Side-chain choices in a minibinder for glycine cleavage system H protein

The starting design is a 93-residue minibinder that lays helices 1 and 4 against its target, a bacterial glycine cleavage system H protein.

Target sequence: MSEFQGCQLPEDLHYDLDYVWARPEEDGTFTIGVTDPAQTMSGRLQKARIKKVGTHLEAGRHVATLESGKWAGGVPVPFAGSVVARNDTLLENPHLINIDPYGDAWIARVRPDDPATALERLHTGPDAVAALQAWIKRYDVQCMRCSD

Starting design: SREENNLYGDIDMFLPVILDLLDDLEKQDLSKEQKEAVKDFKKINRKMKRNDKVDLDEYKRKVRRFIRLNAEDYKDEEDMQVFLVIVEKLGLN

Here is the predicted structure of the unmutated complex.
């Protein structure tokens, strides 16, 4: 687990747009969530809206919208695909994203139209971690997580 | 200022919702004035996405014009509803 300015940056995940993580699954889908620096910037989340199962997304479209008292943002997916699952726990308990952004607070699972293209648009390894660190520096993020 | 820098970061994370809304509206049968407001607002948001400096007063004027011309016709769209809530929370209207 890499760490920078208090931000956890798992080295085994894929990333896009510096604040979205993706995990390839054995069934060819990707689990999507937001990074530790993203949940830190948002503050305590009060609402999550996640596209319904069956929704098709063109590349770059957002799969979810997250809102706090002072902030709101989109969760874009860098590849075209269809939503196959959403984490309904977040519809009632969106602050789980602030507690466990890489684990229990996964947002949606998306089946790519073309798995090879999806992998090409995602970044992993040392270059991805460096890009995340640049993002953290750009917005001067000091990460923290909620305890409850 | 520090408050302005925080607002730029907040807008950056909002951009996926804004740009998706604008792309969807461009597919609709818009009036000339509606199209111009969408184009202008899209252009300034793409500057934001590239980390180009954007005058916040100009940004707010384009937000207000976009809302005045397009919000009522598309008030039932989920992304429009989210956009209007976020603009209010961020003080961009």
């Amino acid at each position: 687990m890499s760490e920078f300015q208090g931000c956890q940056l798992p080295e085994d995940l894929h990333y896009d747009l510096d604040y979205v993580w993706a995990r390839p699954e054995e069934d060819g889908t990707f689990t999507i969530g937001v990074t530790d620096p993203a949940q830190t910037m948002s503050g305590r989340l009060q609402k999550a809206r996640i596209k319904k199962v069956g929704t098709h997304l063109e590349a770059g479209r957002h799969v979810a919208t997250l809102e706090s008292g002072k902030w709101a943002g989109g969760v874009p997916v860098p590849f075209a695909g269809s939503v196959v699952a959403r984490n309904d726990t977040l519809l009632e308990n969106p602050h789980l994203i602030n507690i466990d952004p890489y684990g229990d607070a996964w947002i949606a699972r998306v089946r790519p139209d073309d798995p090879a293209t999806a992998l090409e648009r995602l970044h992993t390894g040392p270059d991805a971690v460096a890009a995340l660190q640049a993002w953290i520096k750009r917005y001067d993020v000091q990460c923290m997580r909620c305890s409850d | 200022s520090r408050e302005e820098n925080n607002l730029y970061g907040d807008i950056d994370m909002f951009l996926p919702v804004i740009l998706d809304l604008l792309d969807d509206l461009e597919k609709q049968d818009l009036s000339k004035e509606q199209k111009e407001a969408v184009k202008d607002f899209k252009k300034i948001n793409r500057k934001m996405k590239r980390n180009d400096k954007v005058d916040l007063d100009e940004y707010k004027r384009k937000v207000r014009r976009f809302i005045r011309l397009n919000a009522e016709d598309y008030k039932d769209e989920e992304d429009m509803q989210v956009f209007l809530v976020i603009v209010e929370k961020l003080g961009l209207n």

On binder helix 1, Met13 nestles among the target's Tyr19, Ala38, Met41, Trp71 and Trp135, while Asp20 and Asp24 pair with target Arg61. From helix 4, Glu78 and Lys89 form salt bridges to target Arg49 and Glu67, respectively. Every structure and effect on binding described here is computed, with no experiment behind it. Each variant alters the working design, meaning the best one so far.

What does M13V do in helix 1?

Prediction: Modelled binding is sharply reduced, and no reliable pose emerges. Short, branched valine probably cannot fill the hydrophobic pocket that methionine occupies, so Met13 stays.

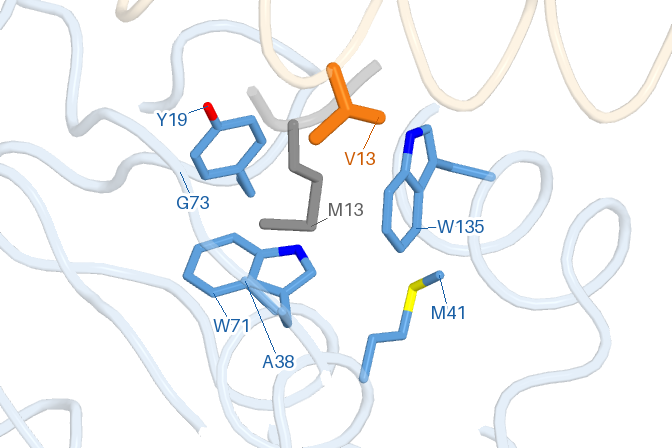
M13V, with the old side chain gray, the new one orange, and target residues including Tyr19, Trp71 and Trp135 blue. The close-ups each come from a single predicted structure, whose polar contacts are dashed; the description keeps to bonds found in a majority of the models.

How does V85R fare in helix 4?

Prediction: It comes out ahead and joins the working design. Valine only grazes target Glu67, whereas arginine forms a salt bridge with it and lies against target Lys47 despite their like charges. The binder also shifts, bringing its Phe14 onto target Trp71 and Ala72 and drawing its Asp10 away, so the ion pair may be only part of the benefit.

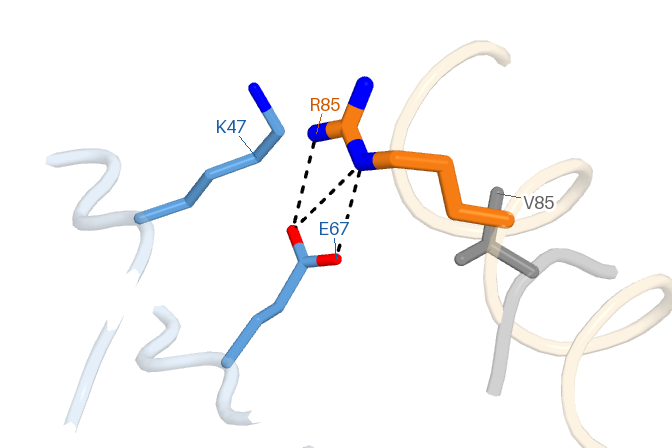
V85R beside target Lys47 and Glu67.

What follows from K89E, one turn along?

Prediction: The mutation is expected to be severely damaging, leaving the binder's placement uncertain. Lysine pairs with target Glu67 and donates hydrogen bonds to the backbone of target Ser68 and Gly69. Glutamate can do neither and would probably repel Glu67.

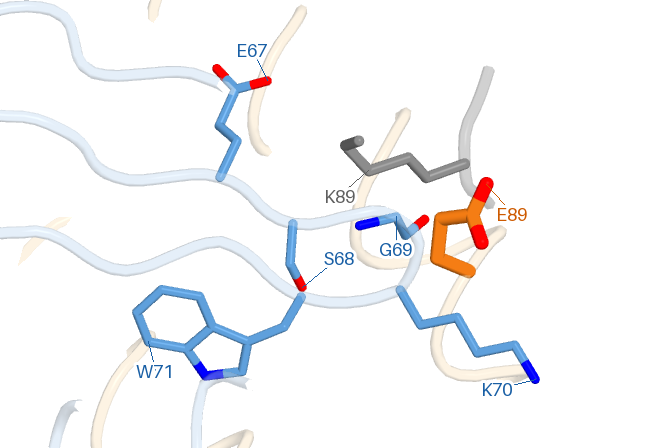
K89E with the target stretch from Glu67 to Trp71.

How does helix 1 respond to V17I?

Prediction: The variant falls far behind, with no dependable pose. Valine rests on target Gly73, close against the backbone, where there may be no room for another methyl group.

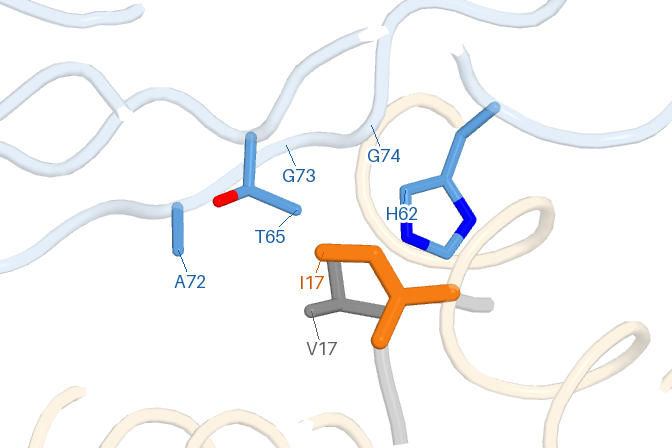
V17I near target His62, Thr65 and Gly73.

What is the effect of F14Y in helix 1?

Prediction: Computed binding is greatly reduced. Tyrosine keeps phenylalanine's contacts with target Trp71 and Ala72 and adds a hydrogen bond to the backbone of target Lys70. These contacts do not explain the loss.

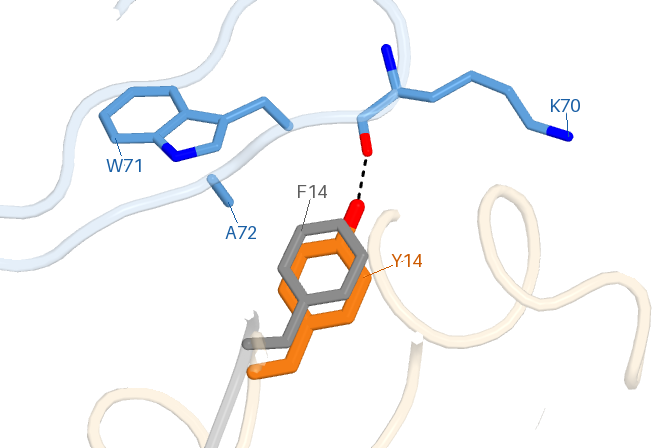
F14Y alongside target Lys70, Trp71 and Ala72.

Where does E78Y, in helix 4, leave the design?

Prediction: It ends up far behind, without a convincing bound arrangement. Glutamate forms a salt bridge with target Arg49, which a bulky, neutral ring presumably cannot replace.

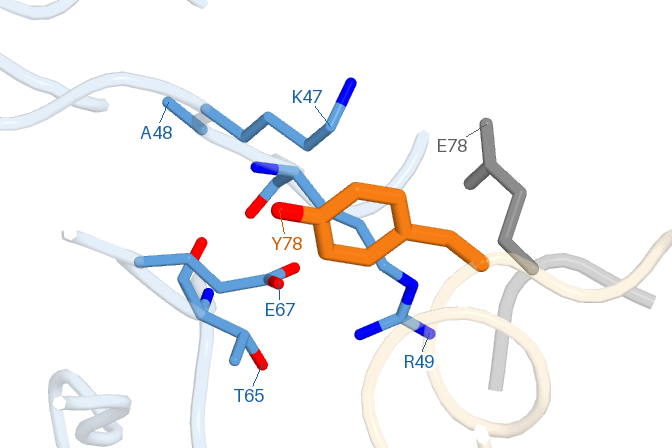
E78Y laid onto the earlier pose, near target Lys47, Arg49 and Glu67.

What happens with D24H in helix 1?

Prediction: This is predicted to be highly damaging. In the working design, aspartate pairs with target Lys51 and Arg61, while the histidine variant cannot be placed reliably. Loss of the negative charge is a likely cause.

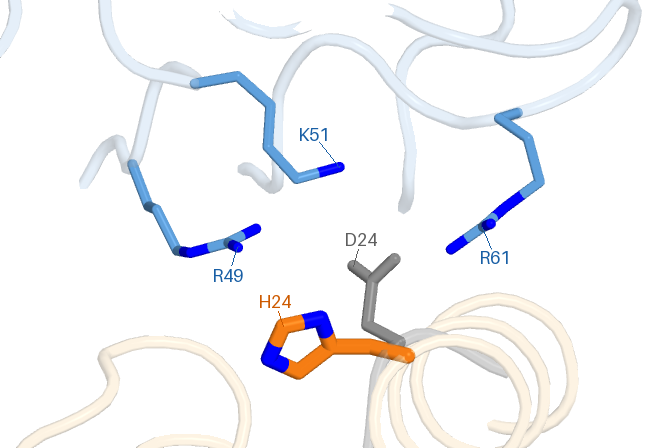
D24H overlaid on the earlier pose, with target Arg49, Lys51 and Arg61.

How does the charge reversal R85E play out in helix 4?

Prediction: Expected binding is much reduced. Glutamate finds a salt bridge to target Arg49 but sits near target Glu67, arginine's former partner. Repulsion there may drive the accompanying shift, which costs binder Phe14 and Val17 their packing against target Trp71 to Gly73.

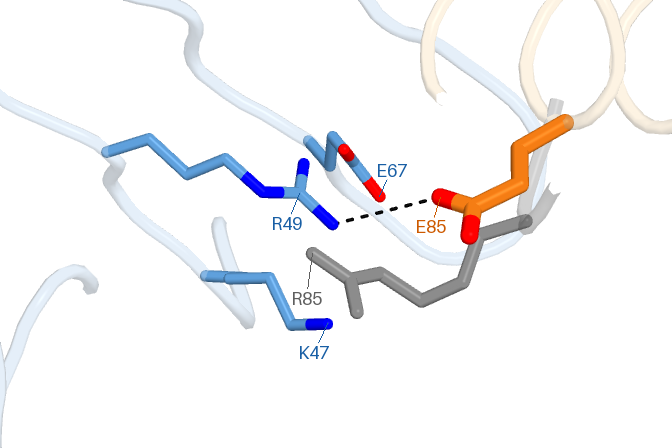
R85E among target Lys47, Arg49 and Glu67.

What comes of D79W in helix 4?

Prediction: The variant trails by a wide margin and has no trustworthy pose. Aspartate's salt bridge to target Arg49 is removed, and the large indole may be hard to accommodate.

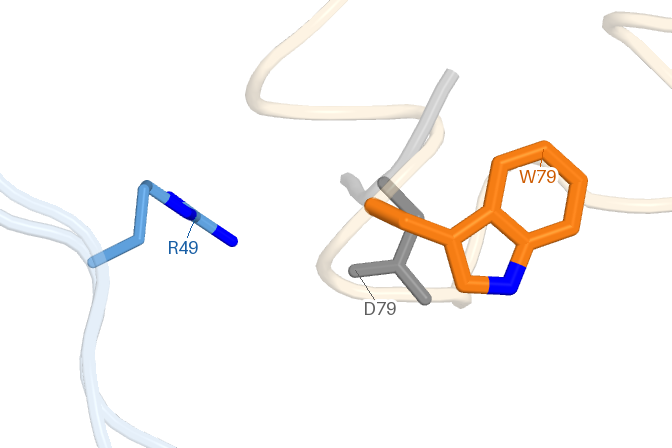
D79W next to target Arg49.

What does D24G do to helix 1?

Prediction: Modelled binding is steeply reduced, and the pose is again unresolved. Glycine may loosen the helix, but the similar result with histidine points to the missing carboxylate beside target Lys51 and Arg61.

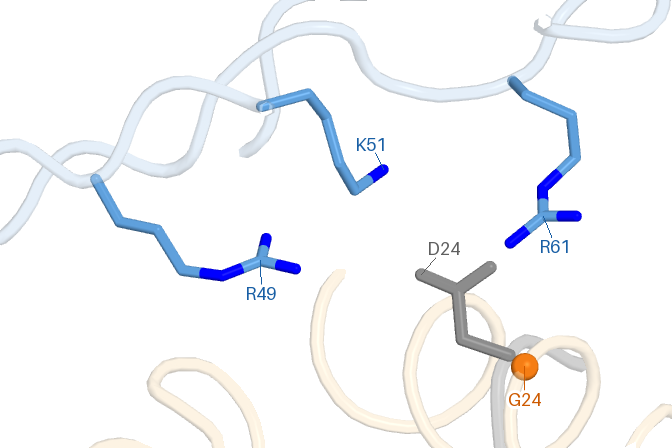
D24G placed on the earlier pose, facing target Arg49, Lys51 and Arg61.

How does R85N compare in helix 4?

Prediction: It comes out behind, so Arg85 remains. Asparagine scarcely reaches target Glu67, the salt bridge disappears, and the binder repositions. Neutral valine and asparagine both trail arginine, and glutamate trails further, suggesting a preference for positive charge.

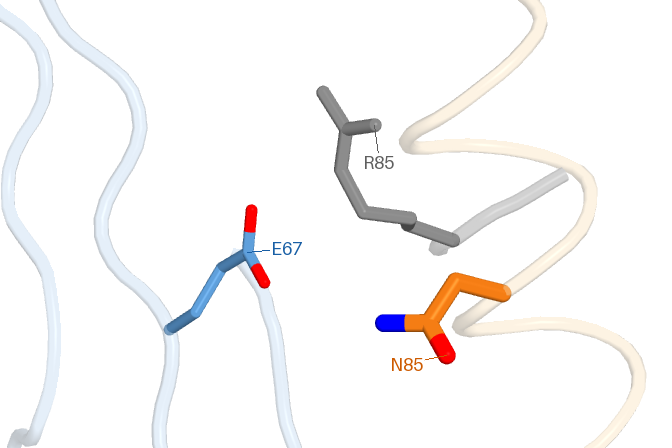
R85N and target Glu67, with the old binder laid onto the new pose.

What results from D10M in helix 1?

Prediction: Computed binding is improved, and Met10 is carried forward. Aspartate has no lasting target contact in the working design, whereas methionine settles against target Met41 and Trp71, with a backbone hydrogen bond to the latter. A flexible, nonpolar chain seems to suit this patch. The pose also adjusts, returning binder Met13 to target Tyr19.

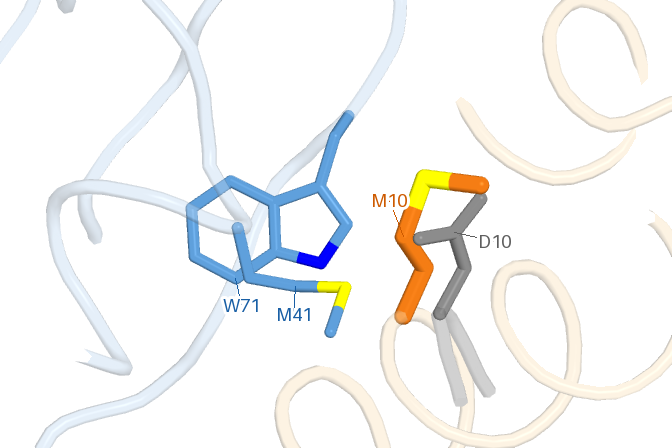
D10M with target Met41 and Trp71, the old binder superimposed on the new pose.

How does D20S affect helix 1?

Prediction: It is expected to be strongly damaging. Aspartate forms a salt bridge with target Arg61 and hydrogen bonds to the backbone and side chain of target His62. Serine offers just a hydrogen bond to Arg61, and new contacts elsewhere apparently fail to compensate.

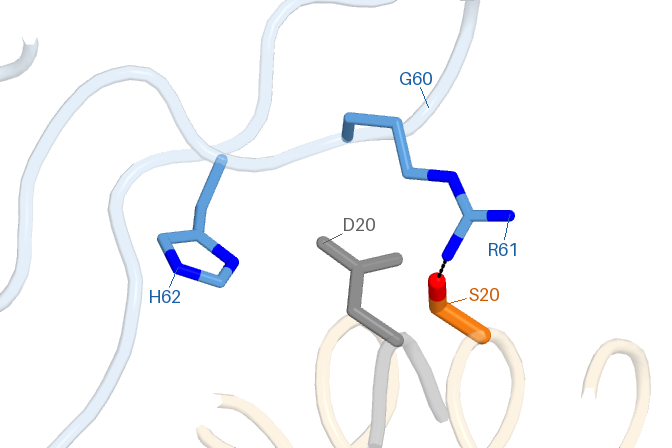
D20S beside target Gly60, Arg61 and His62.

What does the pocket make of M13I in helix 1?

Prediction: The variant lands far behind. Isoleucine retains methionine's partners, including the backbone hydrogen bond with target Gly74, and also touches target Gly73, so contacts alone give no explanation. Together with valine, it suggests that branching near the backbone suits this position poorly.

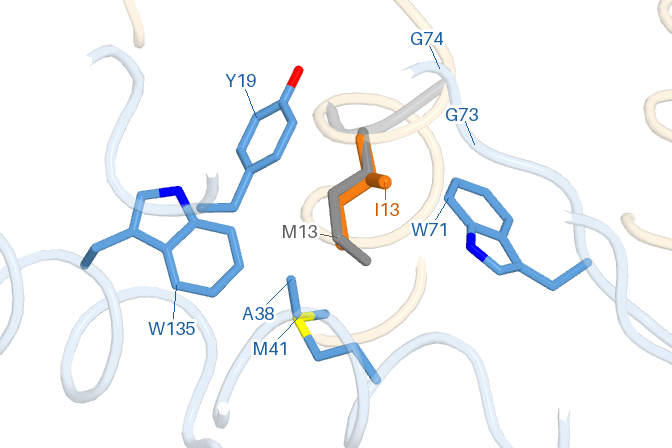
M13I amid target Tyr19, Ala38, Met41, Trp71 and Trp135.

Where does F14S, in helix 1, take the design?

Prediction: Modelled binding is greatly improved, and Ser14 enters the working design. Phenylalanine by now only leans on target Ala72, while serine hydrogen-bonds to that residue's backbone and to target Trp71. Binder Asn6 also gains contacts with target Met41, Tyr139 and Asp140. Given the tyrosine result, a hydroxyl appears useful here when carried on a small side chain.

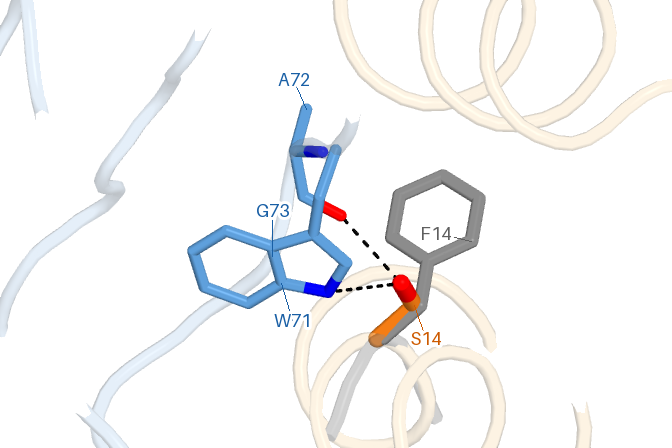
F14S near target Trp71, Ala72 and Gly73.

What does D20S do with Ser14 in place?

Prediction: Expected binding is reduced, though less severely than before. Serine still touches and hydrogen-bonds to target Arg61, but gives up the salt bridge and the bonds to target His62. That network seems to matter in both backgrounds.

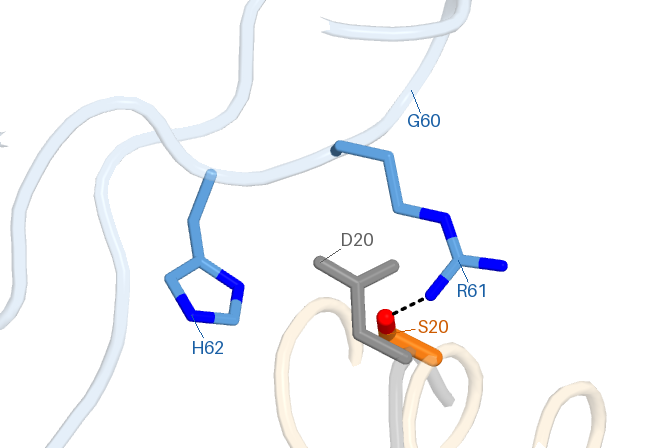
D20S with the target loop of Gly60, Arg61 and His62.

How does D12M fare in helix 1?

Prediction: Computed binding is essentially unchanged, and Asp12 is kept. Both side chains lie against target Tyr139. Removing the negative charge near target Asp18 brings no clear gain, so that repulsion may be minor.

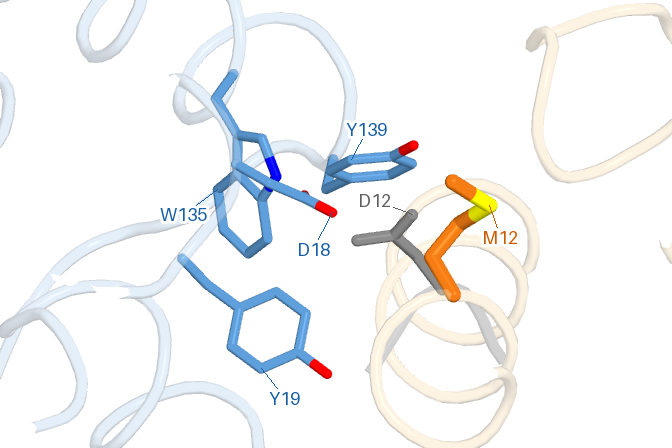
D12M among target Asp18, Tyr19, Trp135 and Tyr139.

What follows from D79N in helix 4?

Prediction: It is predicted to be tolerated, with about the same result, and Asp79 stays. Either residue hydrogen-bonds to target His62. Set beside tryptophan, this suggests that modest size and polarity matter more than charge.

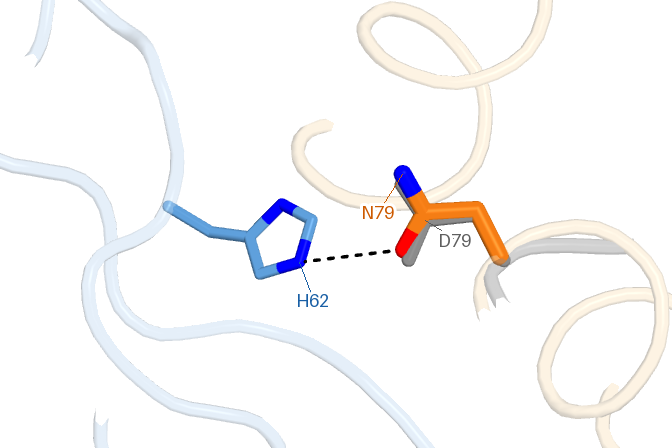
D79N next to target His62.

The best design overall combines V85R, D10M and F14S. It comes out far ahead of the start in the prediction, with a confidently modelled interface.

Final design: SREENNLYGMIDMSLPVILDLLDDLEKQDLSKEQKEAVKDFKKINRKMKRNDKVDLDEYKRKVRRFIRLNAEDYKDEEDMQVFLRIVEKLGLN

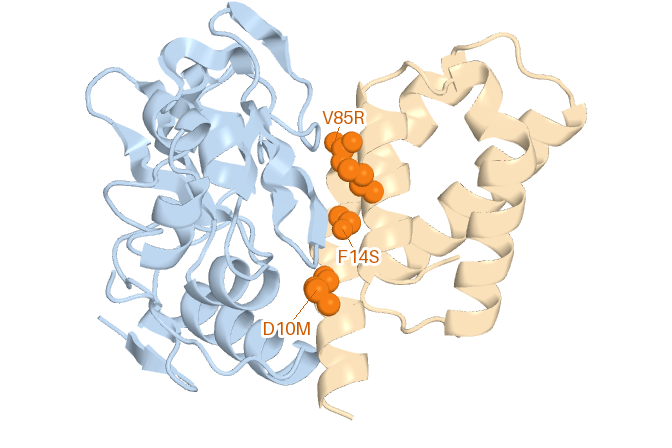
The final complex, with the target pale blue, the binder pale orange and side chains that differ from the start as orange spheres.

The predictions favor a binder with a nonpolar center and closely matched polar edges. On helix 1, methionines at 10 and 13 cover the patch around target Met41 and Trp71, serine at 14 bonds to target Trp71 and Ala72, and compact valine at 17 fits against target Gly73. Aspartates at 20 and 24 engage target Arg61. Helix 4 does best with an acid at 78 for target Arg49, and long, positive side chains at 85 and 89 for the stretch beginning at target Glu67.

Binder position 12 accepts methionine, and 79 accepts asparagine. The predictions argue against valine or isoleucine at 13, aromatic rings at 14, extra bulk at 17 or 79, removing the acids at 20, 24 or 78, and negative charge at 85 or 89.